# Side-chain changes in a minibinder against shrimp sarcoplasmic calcium-binding protein

The binder covered a surface of helices and adjoining loops on the alpha chain of sarcoplasmic calcium-binding protein from Penaeus vannamei, where aliphatic side chains lay among acidic and basic ones. All structures and binding outcomes reported here came from computation, not from experiment.

Target sequence: MAYSWDNRVKYVVRYMYDIDNNGFLDKNDFECLAVRNTLIEGRGEFSADAYANNQKIMRNLWNEIAELADFNKDGEVTVDEFKQAVQKHCQGKKYGDFPGAFKVFIANQFKAIDVNGDGKVGLDEYRLDCITRSAFAEVKEIDDAYNKLTTEDDRKAGGLTLERYQDLYAQFISNPDESCSACYLFGPLKVVQ

Starting binder sequence: MEDIEDEKEKILELKESGEINRREAFSLLDKLAFKIYREDGGMTEKTINKIMEITNFIKEIFQ

In silico complex, binder last:
């Protein structure tokens, strides 16, 4: 089931964090995420100052994930280890109670995807974010997912605020309800193998 | 507007020469997506279809 909690966590590991697609998370994945996030933040241009900041954020995130999820201390976090860490440290919690480096990462992601810098993630930003991650999404599915993700008030305001994005991210990773609107935060999902 | 087929050919050449791996190809996609977004004046259906075509191509050749 594409929107189950199990699939959402697998999706994060396999399609958002596991950049080299080797089946587990390691330090190199987050070094690569720093590069990619710098390009997104710079709208296709690569800033050395932005890169230094993204490196710090991603290295802190990896160190936190490894501390919480690398149970055998081998420098590799499997999907199952990541799922267990999420259950222990995120499930049933609001964004504000999430692990510290993860909160910083989530806020930084909002900044990166807010392409026009207006403090809102609107349909254009959502479309761009989706289609650079998911090769199988169709435009109509993306737009339908955005409408399921957002409230009428969100859309009237021009998109998701930071606070809304933070709450939806927290729910995406930790809410077991597969019918919650947060399931659509990263577009239409597919079953992860 | 730059021809999408030219961009796909450039990516394929870099892959076949061994100059880029899958991860580096998606970094190029990010650069291209913003270039296309700016050139087309926004995230129109035309813009989306161009970017999706390149995304699908990268996934296909790096399977």
């Amino acid at each position: 089931m594409a929107y189950s909690w199990d699939n959402r966590v697998k999706y994060v590991v396999r399609y958002m964090y596991d950049i080299d697609n080797n089946g587990f998370l390691d330090k190199n994945d987050f070094e690569c995420l720093a590069v990619r996030n710098t390009l997104i933040e710079g709208r296709g241009e690569f800033s050395a100052d932005a890169y230094a900041n993204n490196q710090k954020i991603m290295r802190n995130l990896w160190n936190e994930i490894a501390e919480l999820a690398d149970f055998n201390k081998d420098g590799e976090v499997t999907v199952d280890e990541f799922k267990q860490a999420v259950q222990k440290h995120c499930q049933g919690k609001k964004y504000g109670d999430f692990p510290g480096a993860f909160k910083v990462f989530i806020a930084n992601q909002f900044k990166a995807i807010d392409v026009n810098g207006d403090g809102k993630v609107g349909l254009d930003e959502y479309r761009l974010d989706c289609i650079t991650r998911s090769a199988f999404a169709e435009v109509k599915e993306i737009d339908d997912a955005y409408n399921k993700l957002t409230t009428e008030d969100d859309r009237k305001a021009g998109g998701l605020t930071l606070e809304r994005y933070q709450d939806l991210y927290a729910q995406f990773i930790s809410n077991p309800d597969e019918s919650c609107s947060a399931c659509y935060l990263f577009g239409p999902l597919k079953v992860v193998q | 507007m730059e021809d999408i087929e030219d961009e796909k050919e450039k990516i394929l050449e870099l892959k076949e020469s061994g100059e880029i791996n899958r991860r580096e190809a998606f970094s190029l996609l990010d650069k291209l997506a913003f270039k296309i977004y700016r050139e087309d004046g926004g995230m129109t259906e035309k813009t989306i279809n161009k970017i999706m075509e390149i995304t699908n191509f990268i996934k296909e050749i790096f399977q």

The starting design, a helical minibinder of 63 residues, could not be placed reliably on the target. Each candidate was made from, and compared with, the best design up to that point, called the template.

## S27N + M52L

With S27N + M52L applied, predicted binding stayed about the same. The changes put an amide in place of a hydroxyl in the binder's second helix and a branched side chain in place of methionine in its third. Neither design had a well-defined binding mode, so contacts offered no explanation, and the starting design remained the template.

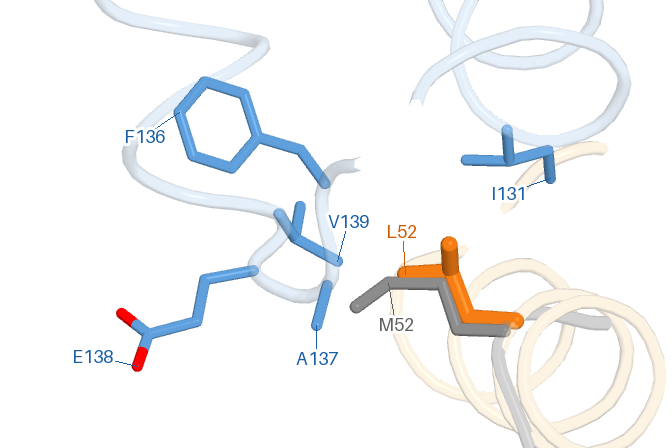
M52L near target Ile131, Phe136 and Glu138, with the old side chain in gray, the new one in orange and target residues in blue. These views use one predicted model apiece and draw its polar contacts as dashes; the discussion ignores those that don't recur across predictions.

## M43R + I48W

Per the model, binding after M43R + I48W moved neither up nor down appreciably. Binder Trp48, in the third helix, lay against target Asp124, Arg127, Leu128, Ile131 and Val139, while binder Arg43, in the preceding loop, only grazed target Arg127. The large indole thus found a partly hydrophobic patch, but the pair brought no net advantage and was not kept.

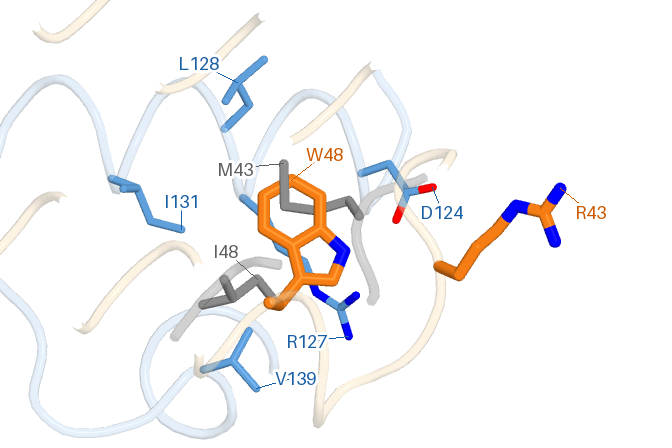
M43R + I48W with target Asp124, Arg127, Leu128, Ile131 and Val139.

## M52L

Modeling suggested that, upon M52L alone, the binder probably lost affinity for the target. Leucine is less flexible than methionine and may have fitted this third-helix position less well, but without a dependable placement of either design the contacts could not confirm this. Binder Met52 was retained.

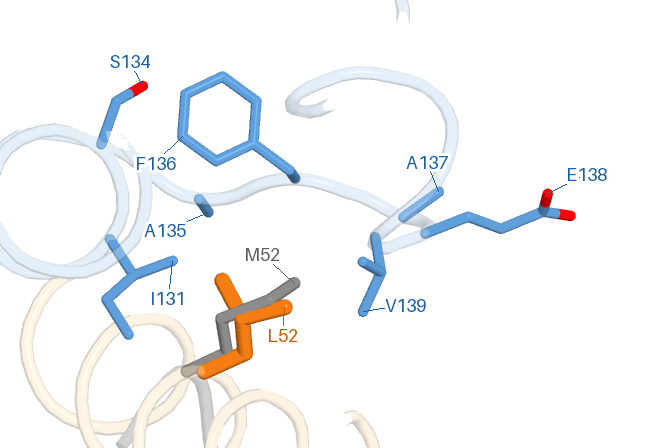
M52L beside target Ile131 and the stretch from Ser134 to Val139.

## F26L

As far as predicted binding went, F26L was beneficial. The previously ill-defined complex now took a definite arrangement, with Leu26 of the binder's second helix resting against target Arg36. Arginine offers a hydrocarbon stem beneath its charged tip, and leucine plausibly fitted there more easily than an aromatic ring. This candidate became the template.

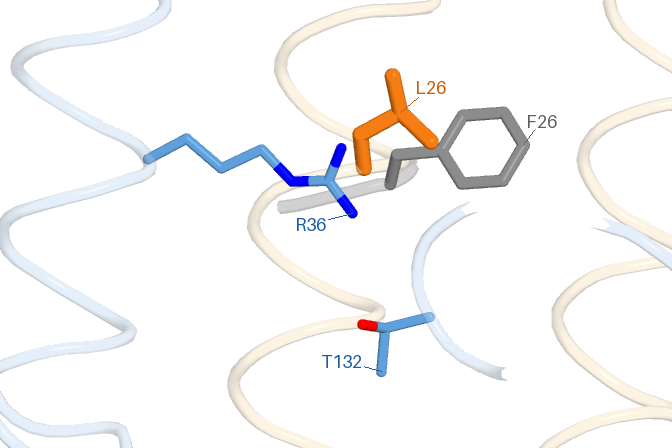
F26L with target Arg36 and Thr132.

## F34L + I48L

With F34L + I48L in place, binding was expected to be roughly maintained. Binder Phe34, in the second helix, had touched target Ile40, Arg43, Gly44, Val115 and Leu128, whereas the smaller leucine reached Leu39, Ile40 and Arg43. Binder Leu48 kept isoleucine's target partners, Arg127, Ile131 and Val139.

Elsewhere, binder Arg22, Arg23 and Leu26 lost contacts, while binder Leu29 met target Ile131 and binder Tyr37 engaged target Asp124 and Glu125. These shifts may have offset one another. Neither change was adopted.

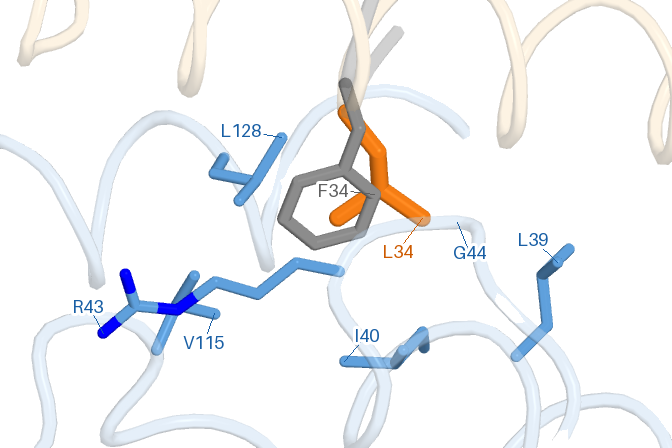
F34L among target Leu39, Ile40, Arg43, Gly44, Val115 and Leu128.

## I48L + N49E

Relative to the template, computed binding moved downward after I48L + N49E. Binder Ile48 had sat against target Arg127, Ile131 and Val139, with binder Asn49 just brushing the last of these, but the candidate no longer had a reliable placement. Since Leu48 had preserved its contacts in the preceding candidate, suspicion fell on the new glutamate, perhaps repelled by target Glu138. N49E was never tested alone, however, and the pair was discarded.

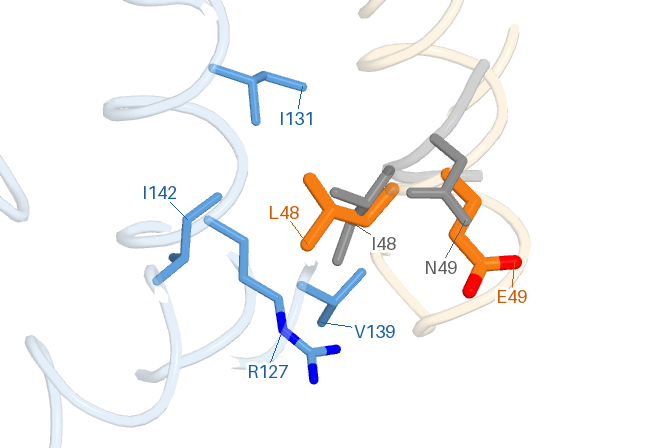
I48L + N49E with target Arg127, Ile131, Val139 and Ile142.

## R38D + M43L

Modeling indicated that R38D + M43L probably cost the binder affinity. In the second helix, binder Arg38 had formed a hydrogen bond to the backbone of target Arg43, and aspartate instead formed a salt bridge with that residue. In the binder's loop, Met43 had lain across target Asp124, Arg127 and Leu128; leucine kept the backbone hydrogen bond to Arg127 but packed only against Asp124.

Binder Tyr37 gained contact with target Arg43, while binder Arg22 and Asn56 lost their links to target Ile19 and Ala135, respectively. The salt bridge may not have repaid these losses, and the template stood.

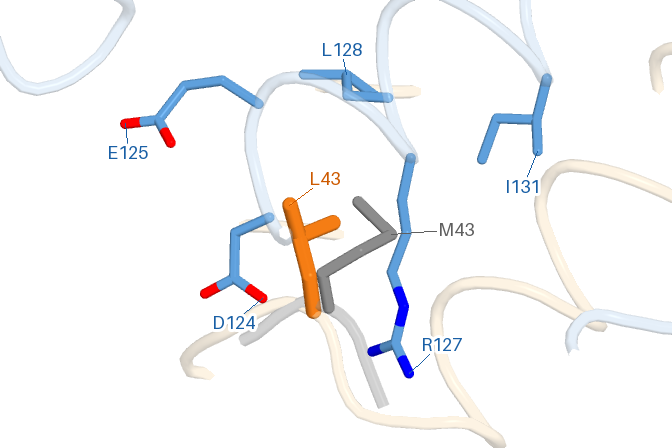
M43L with target Asp124, Arg127 and Leu128.

## F34L

For modelled binding, F34L alone was about neutral. Of the target residues around binder Phe34, leucine retained only Arg43, and binder Met52 parted from target Glu138. In possible compensation, binder Arg22 and Arg23 met target Asp20, and Arg23 formed a salt bridge with target Asp26. The template kept its phenylalanine.

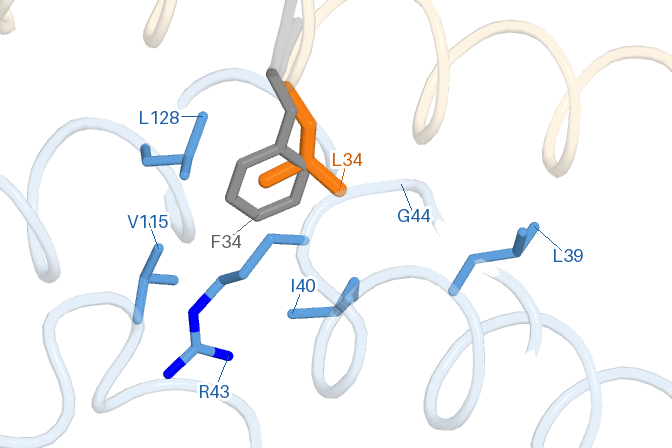
F34L with target Ile40, Arg43, Val115 and Leu128.

## S27N + K59E

With S27N + K59E applied, predicted binding was greatly enhanced. Binder Ser27 had only skimmed target Val35 and Leu39, whereas the longer asparagine settled against Leu39. In the third helix, binder Lys59 had donated a hydrogen bond to the backbone of target Arg133; glutamate lay against target Ala135 instead, and binder Thr55 gained contact with target Ser134.

The charge reversal may have seated this helix better along a target loop with basic residues nearby. S27N had appeared earlier without evident benefit, but with another partner and template, so the credit could not be divided. Both changes entered the template.

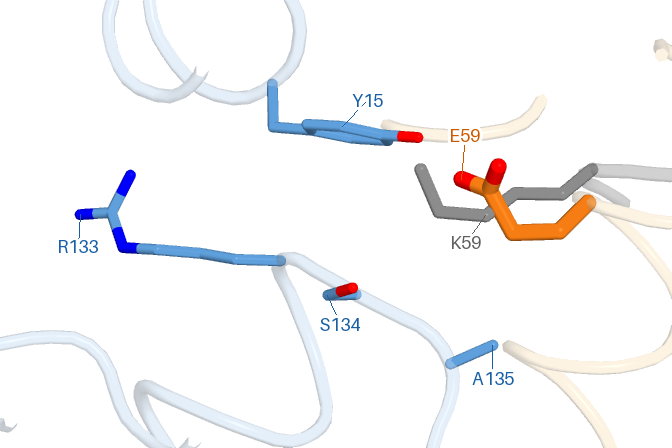
K59E beside target Arg133, Ser134 and Ala135.

## L26W + M43V

Per the model, binding after L26W + M43V fell steeply. Binder Leu26 had rested on target Arg36, but tryptophan lay against target Thr132, Arg133 and Ser134. Binder Val43 still touched target Asp124 and Leu128, yet lacked methionine's packing and backbone hydrogen bond with target Arg127.

Despite new contacts elsewhere, binder Leu29, Phe34 and Thr55 lost interactions with target Thr132, Leu128 and Ile131, respectively. An oversized ring, a shortened loop side chain or both could have displaced the binder. The candidate was set aside.

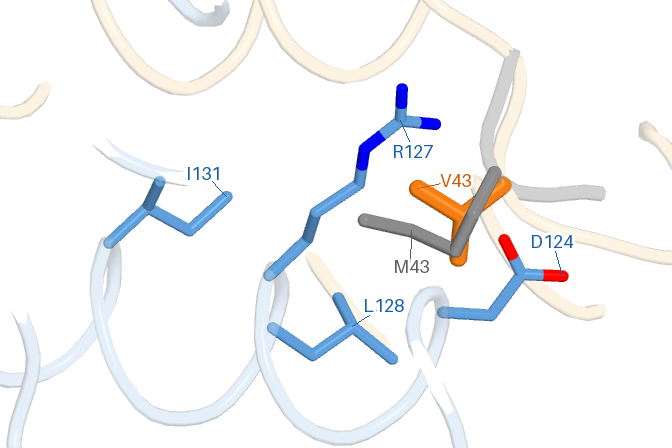
M43V with target Asp124, Arg127, Leu128 and Ile131.

## F34L on the template carrying S27N + K59E

Modeling suggested that, upon F34L, this template lost affinity. Leucine stayed against target Ile40, Arg43 and Gly44 and added Leu39, but no longer reached Val115 or Leu128. Binder Asn27 lost target Leu39, binder Arg38 lost its hydrogen bond to target Arg43, and binder Arg23 left target Cys32 for the like-charged target Arg36.

Leucine thus fell short of the ring's reach in every background, and the cost appeared to depend on how the remaining interface adjusted. Binder Phe34 was retained.

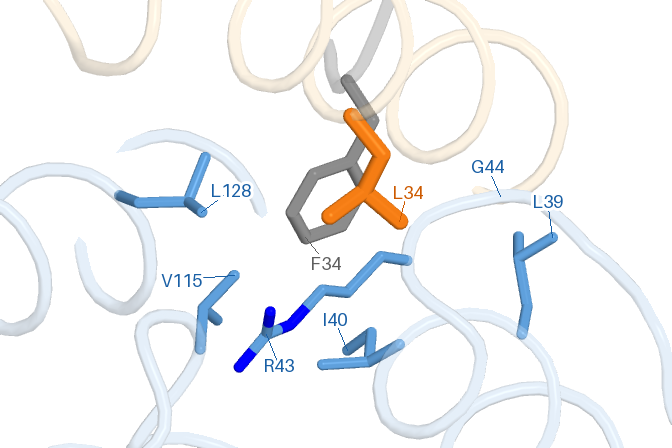
F34L with target Leu39, Ile40, Arg43, Gly44, Val115 and Leu128.

## R22I

In terms of predicted binding, R22I was slightly beneficial. Near the start of the binder's second helix, Arg22 had formed a hydrogen bond to the backbone of target Ile19, and isoleucine instead leaned on target Asp20. Binder Arg23 gained salt bridges with target Asp20 and Asp29, so removing one arginine may have freed its neighbor to pair with this acidic region. The change was carried forward.

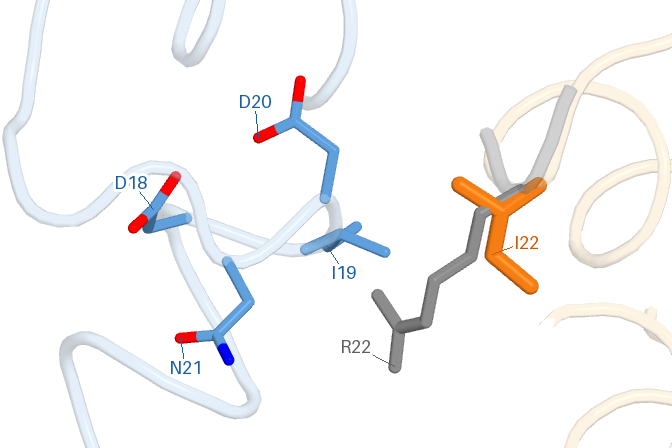
R22I beside target Asp18, Ile19, Asp20 and Asn21.

## E9K + I48M

With E9K + I48M introduced, binding was predicted to improve. Binder Met48 kept isoleucine's contacts with target Arg127, Ile131 and Val139 and extended to Ile142, although binder Tyr37 lost target Val115. Position 9, in the binder's first helix, made no persistent target contact as either glutamate or lysine. The reach of an unbranched side chain into a hydrophobic patch was the more direct explanation, but an indirect effect of E9K could not be excluded. Both changes were kept.

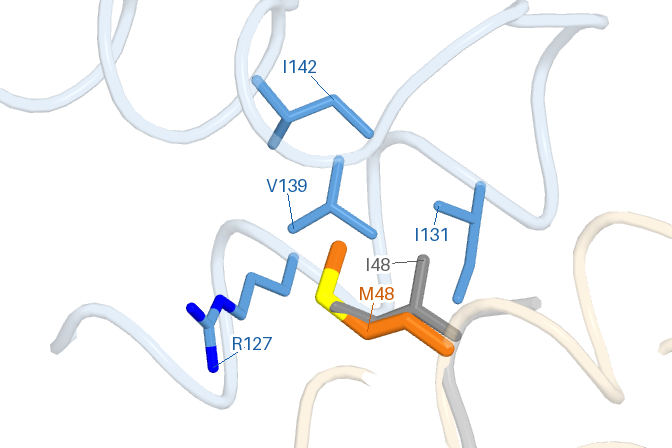
I48M with target Arg127, Ile131, Val139 and Ile142.

## L26V

Computed binding after L26V stayed about level with the template. Binder Leu26 had by now touched both Ile19 and Arg36 of the target; the shorter valine held only Arg36, and binder Glu59 lost contact with target Ser134. A compact aliphatic group against target Arg36 apparently sufficed. The template was left unchanged.

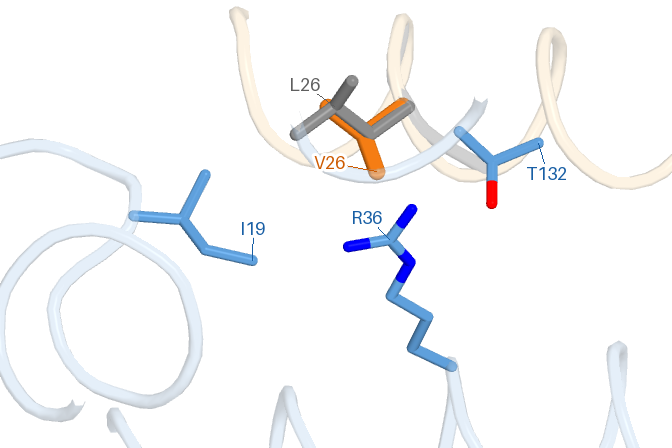
L26V with target Ile19, Arg36 and Thr132.

## The resulting design and the target's preferences

The best design carried E9K + R22I + F26L + S27N + I48M + K59E. It had a well-defined modelled interface and was predicted to bind far better than the starting design.

Final binder sequence: MEDIEDEKKKILELKESGEINIREALNLLDKLAFKIYREDGGMTEKTMNKIMEITNFIEEIFQ

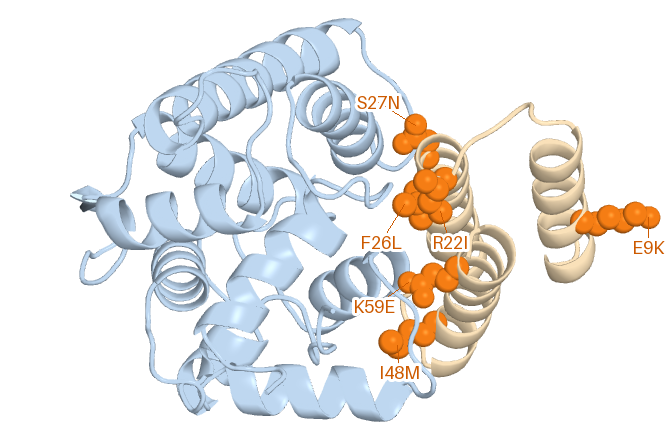
The whole final complex, with the target in pale blue, the binder in pale orange and side chains that differ from the start as orange spheres.

Along the binder's second helix, the predictions favored leucine or valine at position 26, against target Arg36, and phenylalanine at 34, spanning target Ile40, Val115 and Leu128. Isoleucine was slightly preferred to arginine at 22. Complementary charges accompanied this packing, with binder Arg23 paired to target Asp29 and binder Asp30 to target Arg36, although neither position was varied.

In the binder's loop and third helix, the favored designs had long, flexible methionines: Met43 across target Asp124, Arg127 and Leu128, Met48 reaching target Ile142, and Met52 on target Ile131 and Phe136. Binder Thr55, Asn56 and Glu59 formed hydrogen bonds to the target backbone, and Glu59 also paired with target Lys190. That glutamate, together with binder Asn27 on target Leu39, gave the largest predicted gain, though the preferences at 27, 43, 48 and 59 all rested on paired changes.

The predictions argued against aromatic bulk at binder position 26 and against trimming Phe34 to leucine, which was neutral at best. More tentatively, they disfavored branched replacements for the binder's Met43 and Met52, and acidic side chains at its positions 38 and 49.